A binder for the antitoxin SocA-like Panacea domain-containing protein from Lactobacillaceae faced a mixed chemical problem. The site was largely helical, with nonpolar side chains lying among acidic and polar ones and a loop at one edge. Covering such a surface means shielding hydrocarbon from water without leaving polar groups short of partners.

Target sequence: MKVKRLVNWLRVQSEAQMGMYGAEELTQWKTMALLYYVQGTYLAMYGVPAFEDEIVIEKNGPVIAAVRHKYGERIRIVGKIGKKAWADDANIEDQHPQMLDVLHAVWLAYGDMSTIELRQQMLQEKPCQETQVGQTIDLDRLTAYFQTDIVSFPTEIPQDPAVDAVHQATH

Starting minibinder, 69 residues: FKPLIIEPDMTMREVMELRARLFEEAKAELARNIPSPEERKRIEKEIMADFDEKIKASPPYQYHRGVFR

Folding the sequences together gives this model.
């Protein structure tokens, strides 16, 4: 899926939550952090990337070039939700139930964490520890880490994509 | 105030949107009927605590929370 569509889902989600207790507007940095968890979770559950864009480890955490390019110096990226963002949200909600499951799970687990807490957690995780600053996170290592340490599998979700992809479709 | 009723097939987005809508309706009702800002804040906290307990017990919440170890 195009990473911009996922970003727009996250923006709509943040806008919906800003009327709640202490809900803060989604930042560009937190967007890229959440996309790291989306990618790892999706790889662990379904054996394929959620999005094709590379995640590069920089000094301050994960960077996705398309997100950085679109928003530049902007810290808070929700703003006014436009027609394209509503369309991207509706597309995921109506047509992509597996992605929707991952997005909700990631938001529930990580969406309310502070920037400081989330950064500290990510920097201690193997994908960030094993990737030099300026380098792309290896997807096989990301998959293995999330399968082993992060994701519980419902009965219908494969734990080994190579084996399970041969035998089963999603039930 | 309308109760927060969570159907098993609702997404977490729908749950949180319903929560937010019902809470805004409750705040508007309190503003019309309760002059004391201190009393309004107390009642708002009670309403939100009730909503949070219902959400945490709901099937969509439990399903998504169970994705992670």
């Amino acid at each position: 899926m195009k990473v911009k569509r996922l970003v727009n889902w996250l923006r709509v989600q943040s806008e919906a939550q800003m009327g709640m207790y202490g809900a803060e507007e989604l930042t560009q940095w937190k967007t890229m952090a959440l996309l790291y968890y989306v990618q790892g979770t999706y790889l662990a559950m379904y054996g394929v990337p959620a999005f094709e864009d590379e995640i590069v480890i920089e000094k301050n955490g994960p960077v996705i070039a398309a997100v950085r390019h679109k928003y530049g110096e902007r810290i808070r990226i929700v703003g006014k939700i436009g027609k394209k963002a509503w369309a991207d949200d509706a597309n995921i909600e109506d047509q992509h139930p597996q992605m929707l499951d991952v997005l909700h799970a990631v938001w529930l687990a990580y969406g309310d964490m502070s920037t400081i807490e989330l950064r500290q957690q990510m920097l201690q995780e193997k994908p960030c520890q094993e990737t030099q600053v300026g380098q792309t996170i290896d997807l096989d290592r990301l998959t293995a880490y999330f399968q082993t340490d992060i994701v519980s599998f419902p009965t219908e979700i494969p734990q080994d994509p190579a084996v399970d992809a041969v035998h089963q479709a999603t039930h | 105030f309308k109760p927060l009723i969570i159907e098993p097939d609702m997404t977490m987005r729908e749950v949180m949107e319903l929560r937010a809508r019902l809470f805004e309706e409750a705040k508007a009702e309190l503003a019309r009927n309760i002059p004391s800002p201190e009393e309004r804040k107390r009642i708002e906290k009670e309403i939100m605590a009730d909503f949070d307990e219902k959400i945490k017990a709901s099937p969509p919440y439990q399903y998504h929370r169970g994705v992670f170890r």

All structures here were modeled, and the effects on binding are estimates that no experiment has tested. Each mutant was made from, and compared with, the best design up to that point, called the reference. Mutations always refer to the binder.

## Mutant 1: F68->V

F68->V weakened predicted binding. In the binder's C-terminal loop, F68 had rested against target T41, A105, V106, A109, Y110, I150 and V151, with a hydrogen bond from its backbone to target S152. The valine mutant could not be placed reliably, possibly because its short side chain covered too little of this mostly nonpolar patch.

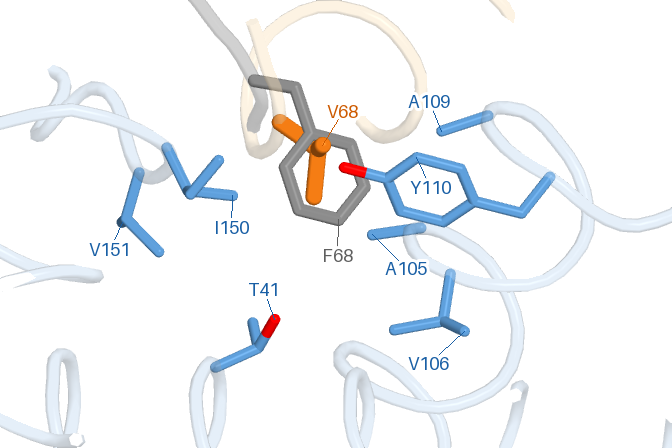
F68->V, with the old side chain in gray, the new one in orange, and target residues including A105, V106 and Y110 in blue. Dashes in these pictures mark polar contacts in a single prediction; only those that persist from model to model count as bonds in the text.

## Mutant 2: R13->K

R13->K came out far behind in the prediction. From helix 1, R13 had formed salt bridges with target D89 and E93, hydrogen-bonded to target Q13 and leaned on target W9. Lysine kept the charge but yielded no dependable binding geometry. Arginine's longer reach and forked guanidinium group were probably needed to engage several partners at once.

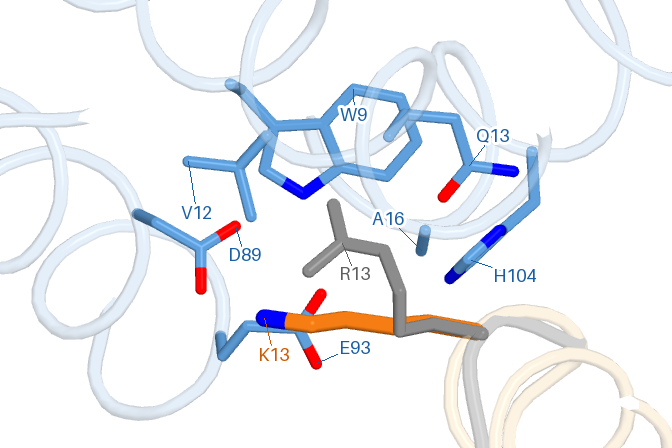
R13->K, overlaid on the reference pose, with target W9, Q13, D89 and E93.

## Mutant 3: H64->I

With H64->I, predicted binding was weaker, and the starting design remained the reference. H64, in helix 3, had lain against target D101, H104 and A105. The mutant's placement was uncertain, but a branched hydrocarbon may have been a poor substitute for a polar ring beside an aspartate.

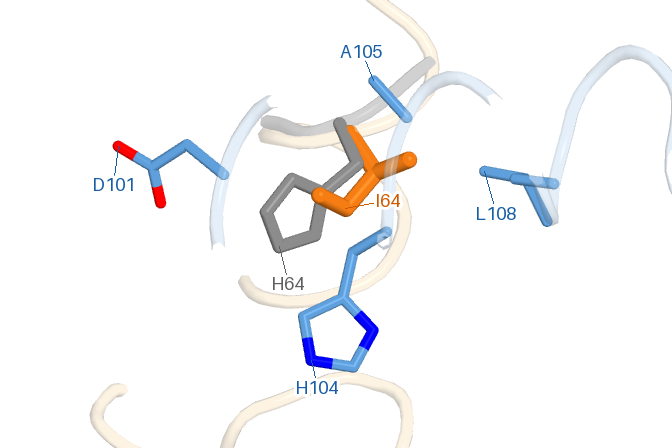
H64->I, overlaid on the reference pose, with target D101, H104, A105 and L108.

## Mutant 4: F68->I

F68->I came out ahead in the prediction and became the reference. Isoleucine retained target A105, V106, A109, Y110 and I150, a narrower footprint than the ring's. Nearby, binder H64 gained a hydrogen bond to target D101, and binder R65 settled against target L108 and A109, although some packing elsewhere was lost. One carbon larger than valine, isoleucine may have filled the patch adequately while letting helix 3 sit better than phenylalanine did.

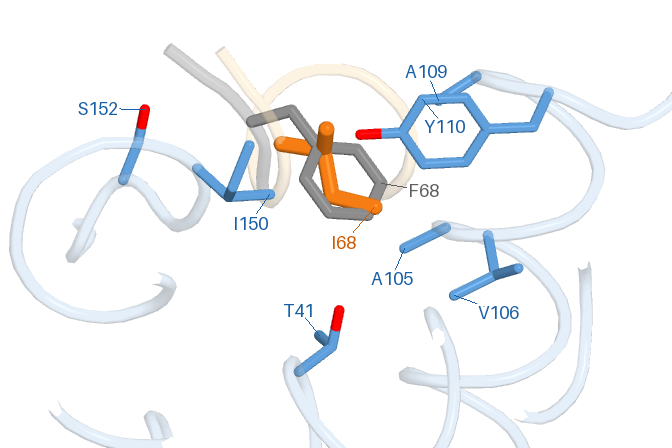
F68->I with target A105, V106, A109, Y110 and I150.

## Mutant 5: I68->T

Predicted binding was far weaker after I68->T. In place of isoleucine's fit around target V106, A109 and Y110, there was no trustworthy arrangement of the complex. Threonine is about the size of valine and carries a hydroxyl, so it probably combined poor filling with the cost of burying a polar group. I68 stayed.

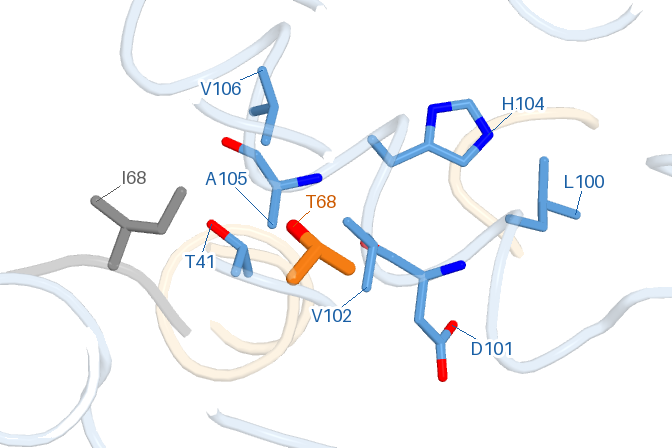
I68->T, overlaid on the reference pose, with target T41, D101, A105 and V106.

## Mutant 6: M12->V

M12->V fell behind in the prediction and was dropped. At this helix 1 position, both side chains touched target H104 and L108, so the contacts did not explain the loss. Valine's shorter reach or its low preference for helices may have contributed.

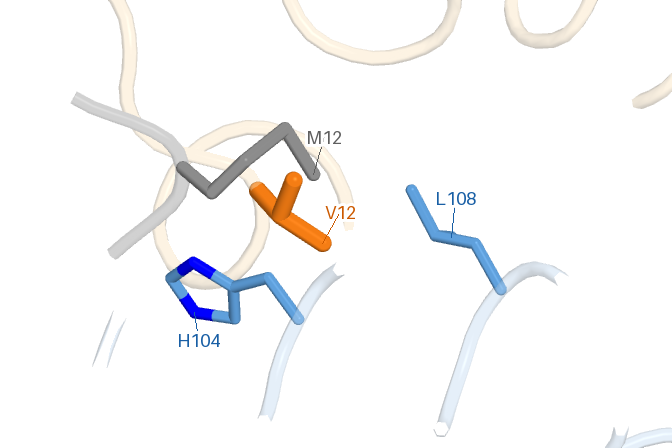
M12->V with target H104 and L108.

## Mutant 7: R19->A

R19->A strengthened predicted binding and was carried forward. Alanine in helix 1 still touched target M20, as arginine had, while binder H64 lost its hydrogen bond to target D101. These contacts offered no clear reason for the gain. Perhaps a small, helix-favoring residue suited the neighboring methionine better than a long, charged one.

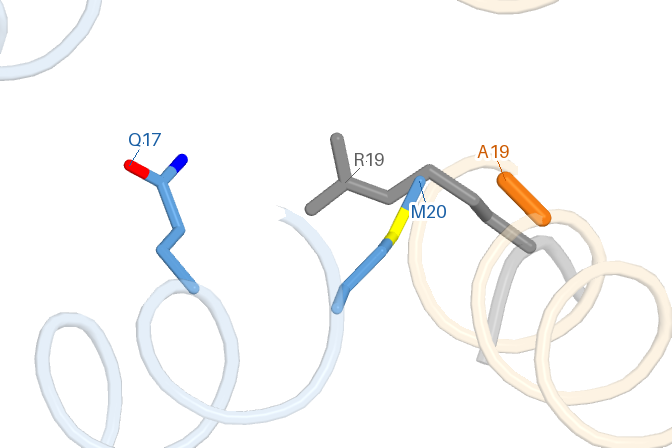
R19->A with target Q17 and M20.

## Mutant 8: V67->L

V67->L moved ahead in the prediction, giving a new reference. At the end of helix 3, leucine kept valine's contacts with target M45 and A105 and the backbone pairing with target S152, and it also reached target D101. Binder Y63 and H64 both gained hydrogen bonds to that aspartate, although binder I68 lost touch with target I150. The longer side chain plausibly seated the helix better.

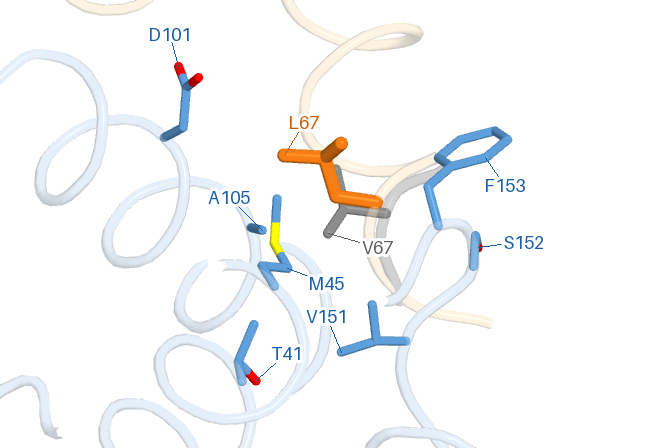
V67->L with target M45, D101, A105 and S152.

## Mutant 9: Y63->K + H64->Y

Y63->K + H64->Y left predicted binding much weaker, and neither was kept. In helix 3, K63 replaced tyrosine's hydrogen bond and packing at target D101 with a salt bridge. Y64 preserved histidine's contacts and added target A105. However, binder R65 left target L108 and A109, and the backbone of binder G66 lost its hydrogen bond to target S152. Local gains may have come at the cost of disturbing the helix end, though neither mutation could be blamed alone.

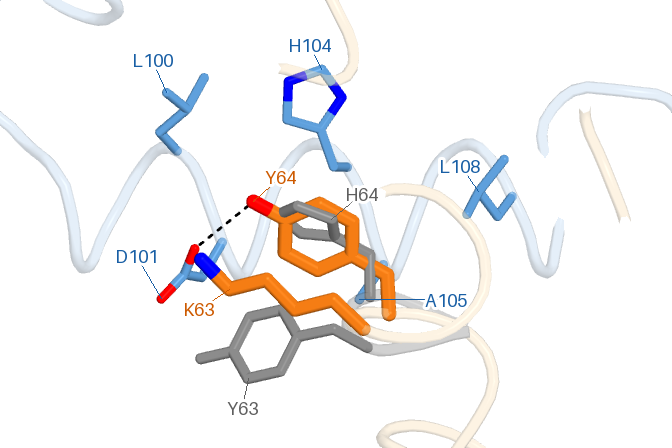
Y63->K + H64->Y with target D101, H104, A105 and L108.

## Mutant 10: F23->Y

F23->Y left predicted binding about the same. Phenylalanine in helix 1 had only grazed target M20, whereas tyrosine lay against it, and binder M48 now did too. The extra contact brought no evident benefit, so F23 remained.

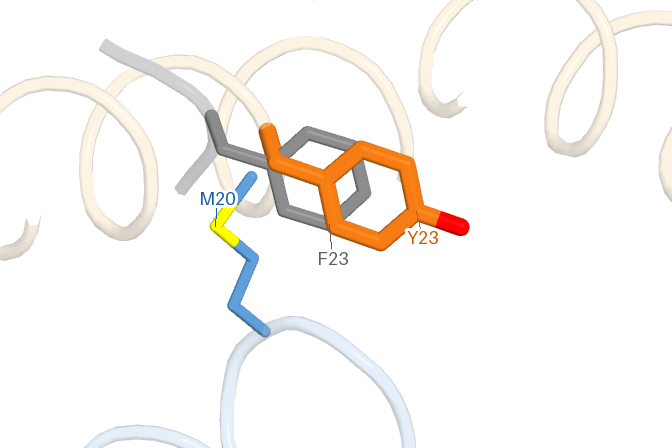
F23->Y with target M20.

## Mutant 11: M16->Q + M48->R

Predicted binding was stronger with M16->Q + M48->R, and both entered the reference. In helix 1, position 16 exchanged glancing contacts with target M20 and Y21 for equally light ones with target Q13, Q17 and H104. In helix 2, position 48 traded packing against target Y21 for a hydrogen bond to the backbone of target M20. Either that bond or glutamine's polar surroundings could have helped, but their effects were not separated.

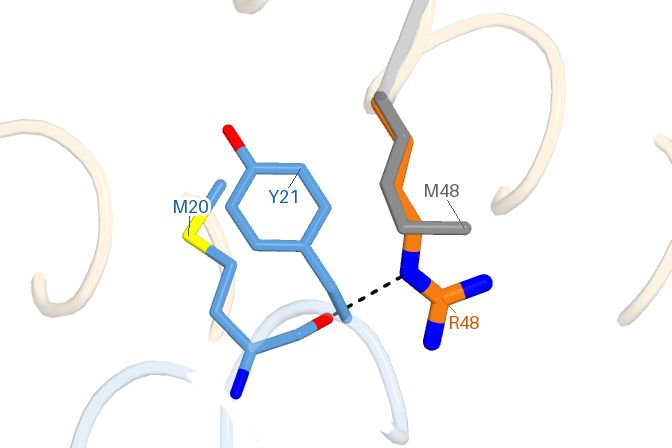
M48->R with target M20 and Y21.

## Mutant 12: F51->Y

F51->Y came out roughly level in the prediction and was not retained. Both rings met target M20 from helix 2, and the added hydroxyl found no hydrogen-bond partner on the target.

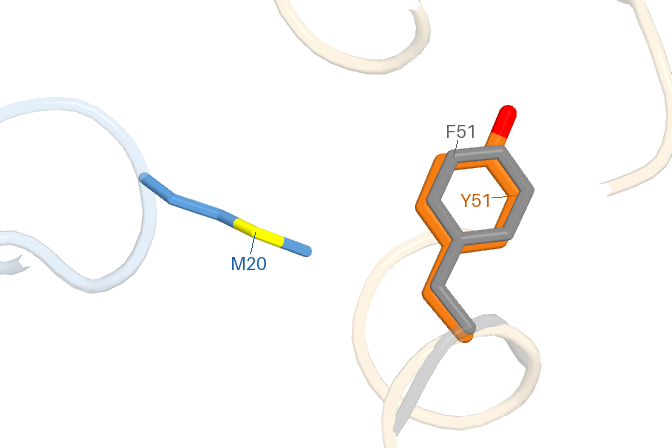
F51->Y with target M20.

## Mutant 13: Y61->W + H64->R

Y61->W + H64->R made little difference to predicted binding, so the reference stood. In helix 3, tryptophan covered target L108 as tyrosine had. R64 stayed against target H104 and formed a salt bridge with target D101, but binder Y63 lost its hold on that aspartate, and binder A19 left target M20. The gains and losses may have canceled.

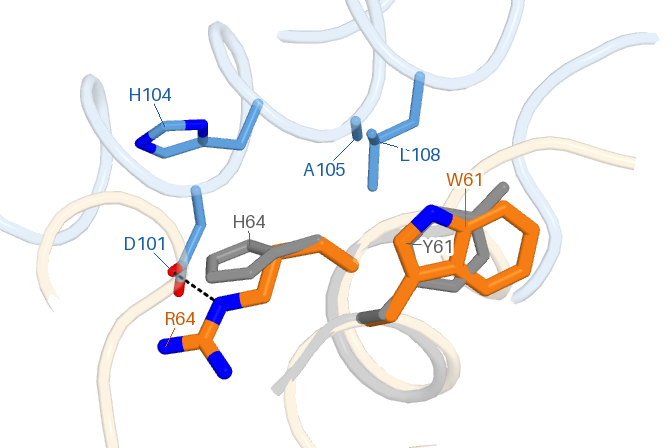
Y61->W + H64->R with target D101, H104 and L108.

## Mutant 14: R69->A

After R69->A, predicted binding was essentially unchanged, and R69 was kept. The terminal arginine had touched target I150 and hydrogen-bonded to the backbone of target T148. Alanine lost these contacts but preserved the backbone pairing with target I150, and its backbone also bonded to target S152. This suggested that the position worked mainly through its main chain.

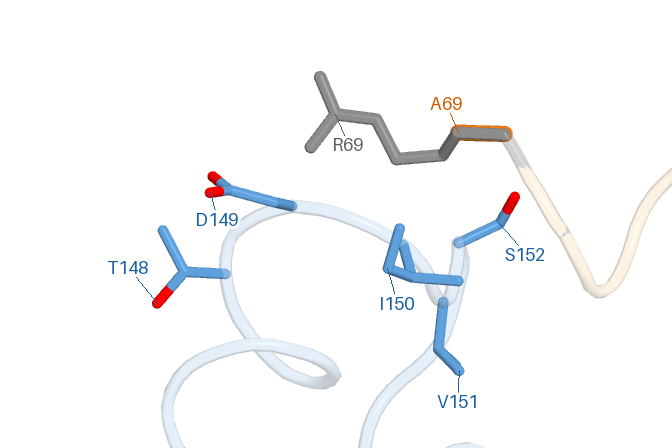
R69->A with target T148, I150 and S152.

## Mutant 15: T11->K + R48->L

T11->K + R48->L came out ahead in the prediction, and both were adopted. L48 gave up arginine's hydrogen bond and nestled against target M20 and Y21, natural partners for a hydrocarbon. In the loop before helix 1, T11 had made no lasting contact, while K11 brushed target E93. Nonpolar packing seemed a likely contributor, but charge attraction could also have helped, and neither mutation was tried alone.

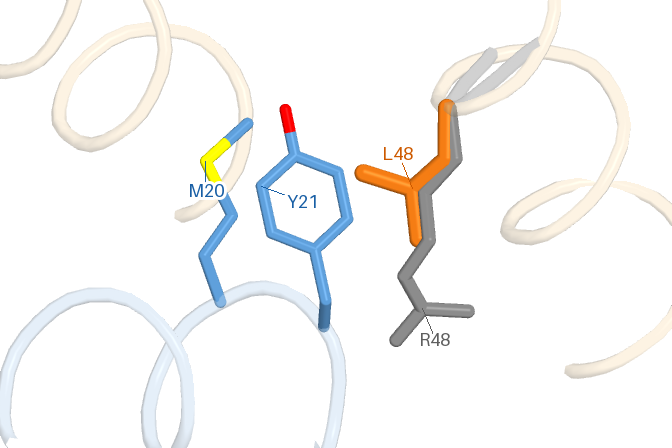
R48->L with target M20 and Y21.

## Mutant 16: M12->F

M12->F roughly tied with the reference in the prediction, and M12 stayed. Methionine had touched target H104, and the ring reached target L108 as well. Taken with the valine result, this suggested that the position accepted different large nonpolar side chains more readily than a short, branched one.

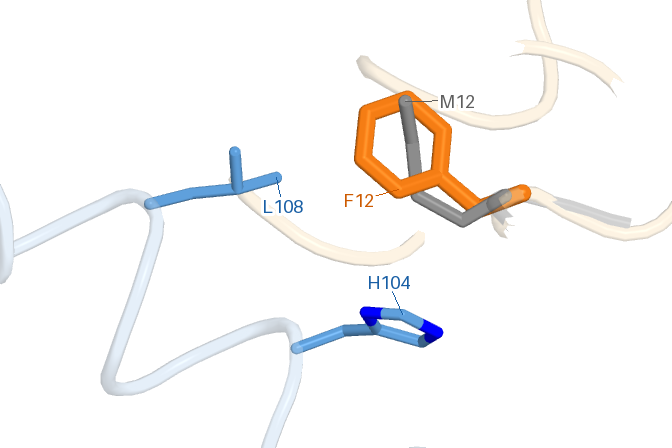
M12->F with target H104 and L108.

## The resulting design

The best design overall was mutant 15, whose predicted binding was far stronger than the start's and whose interface was modeled with confidence. Its net changes were T11->K + M16->Q + R19->A + M48->L + V67->L + F68->I.

Final sequence: FKPLIIEPDMKMREVQELAARLFEEAKAELARNIPSPEERKRIEKEILADFDEKIKASPPYQYHRGLIR

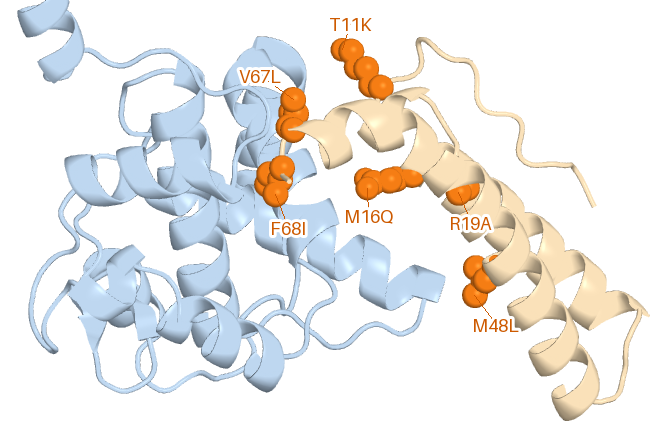
The whole final complex, with the target in pale blue, the binder in pale orange and the side chains that differ from the start as orange spheres.

## What the target wanted

The predictions favored a binder anchored by R13 and by its C-terminal segment. Position 13 called for arginine to bridge target D89 and E93, and lysine was no substitute. Position 68 did best with isoleucine on the patch around target V106, with leucine beside it at 67 and the terminal backbone hydrogen-bonded to target I150 and S152. Facing target D101, binder Y63 and H64 supplied rings that could both pack and hydrogen-bond, and neither double mutant that introduced a salt bridge there improved on them.

Around target M20 and Y21, the favored design offered a nonpolar surface of A19, F23 and L48, although leucine's contribution was never isolated. The choices to avoid, by these predictions, were valine or threonine at binder position 68, valine at 12, isoleucine at 64, and K63 together with Y64.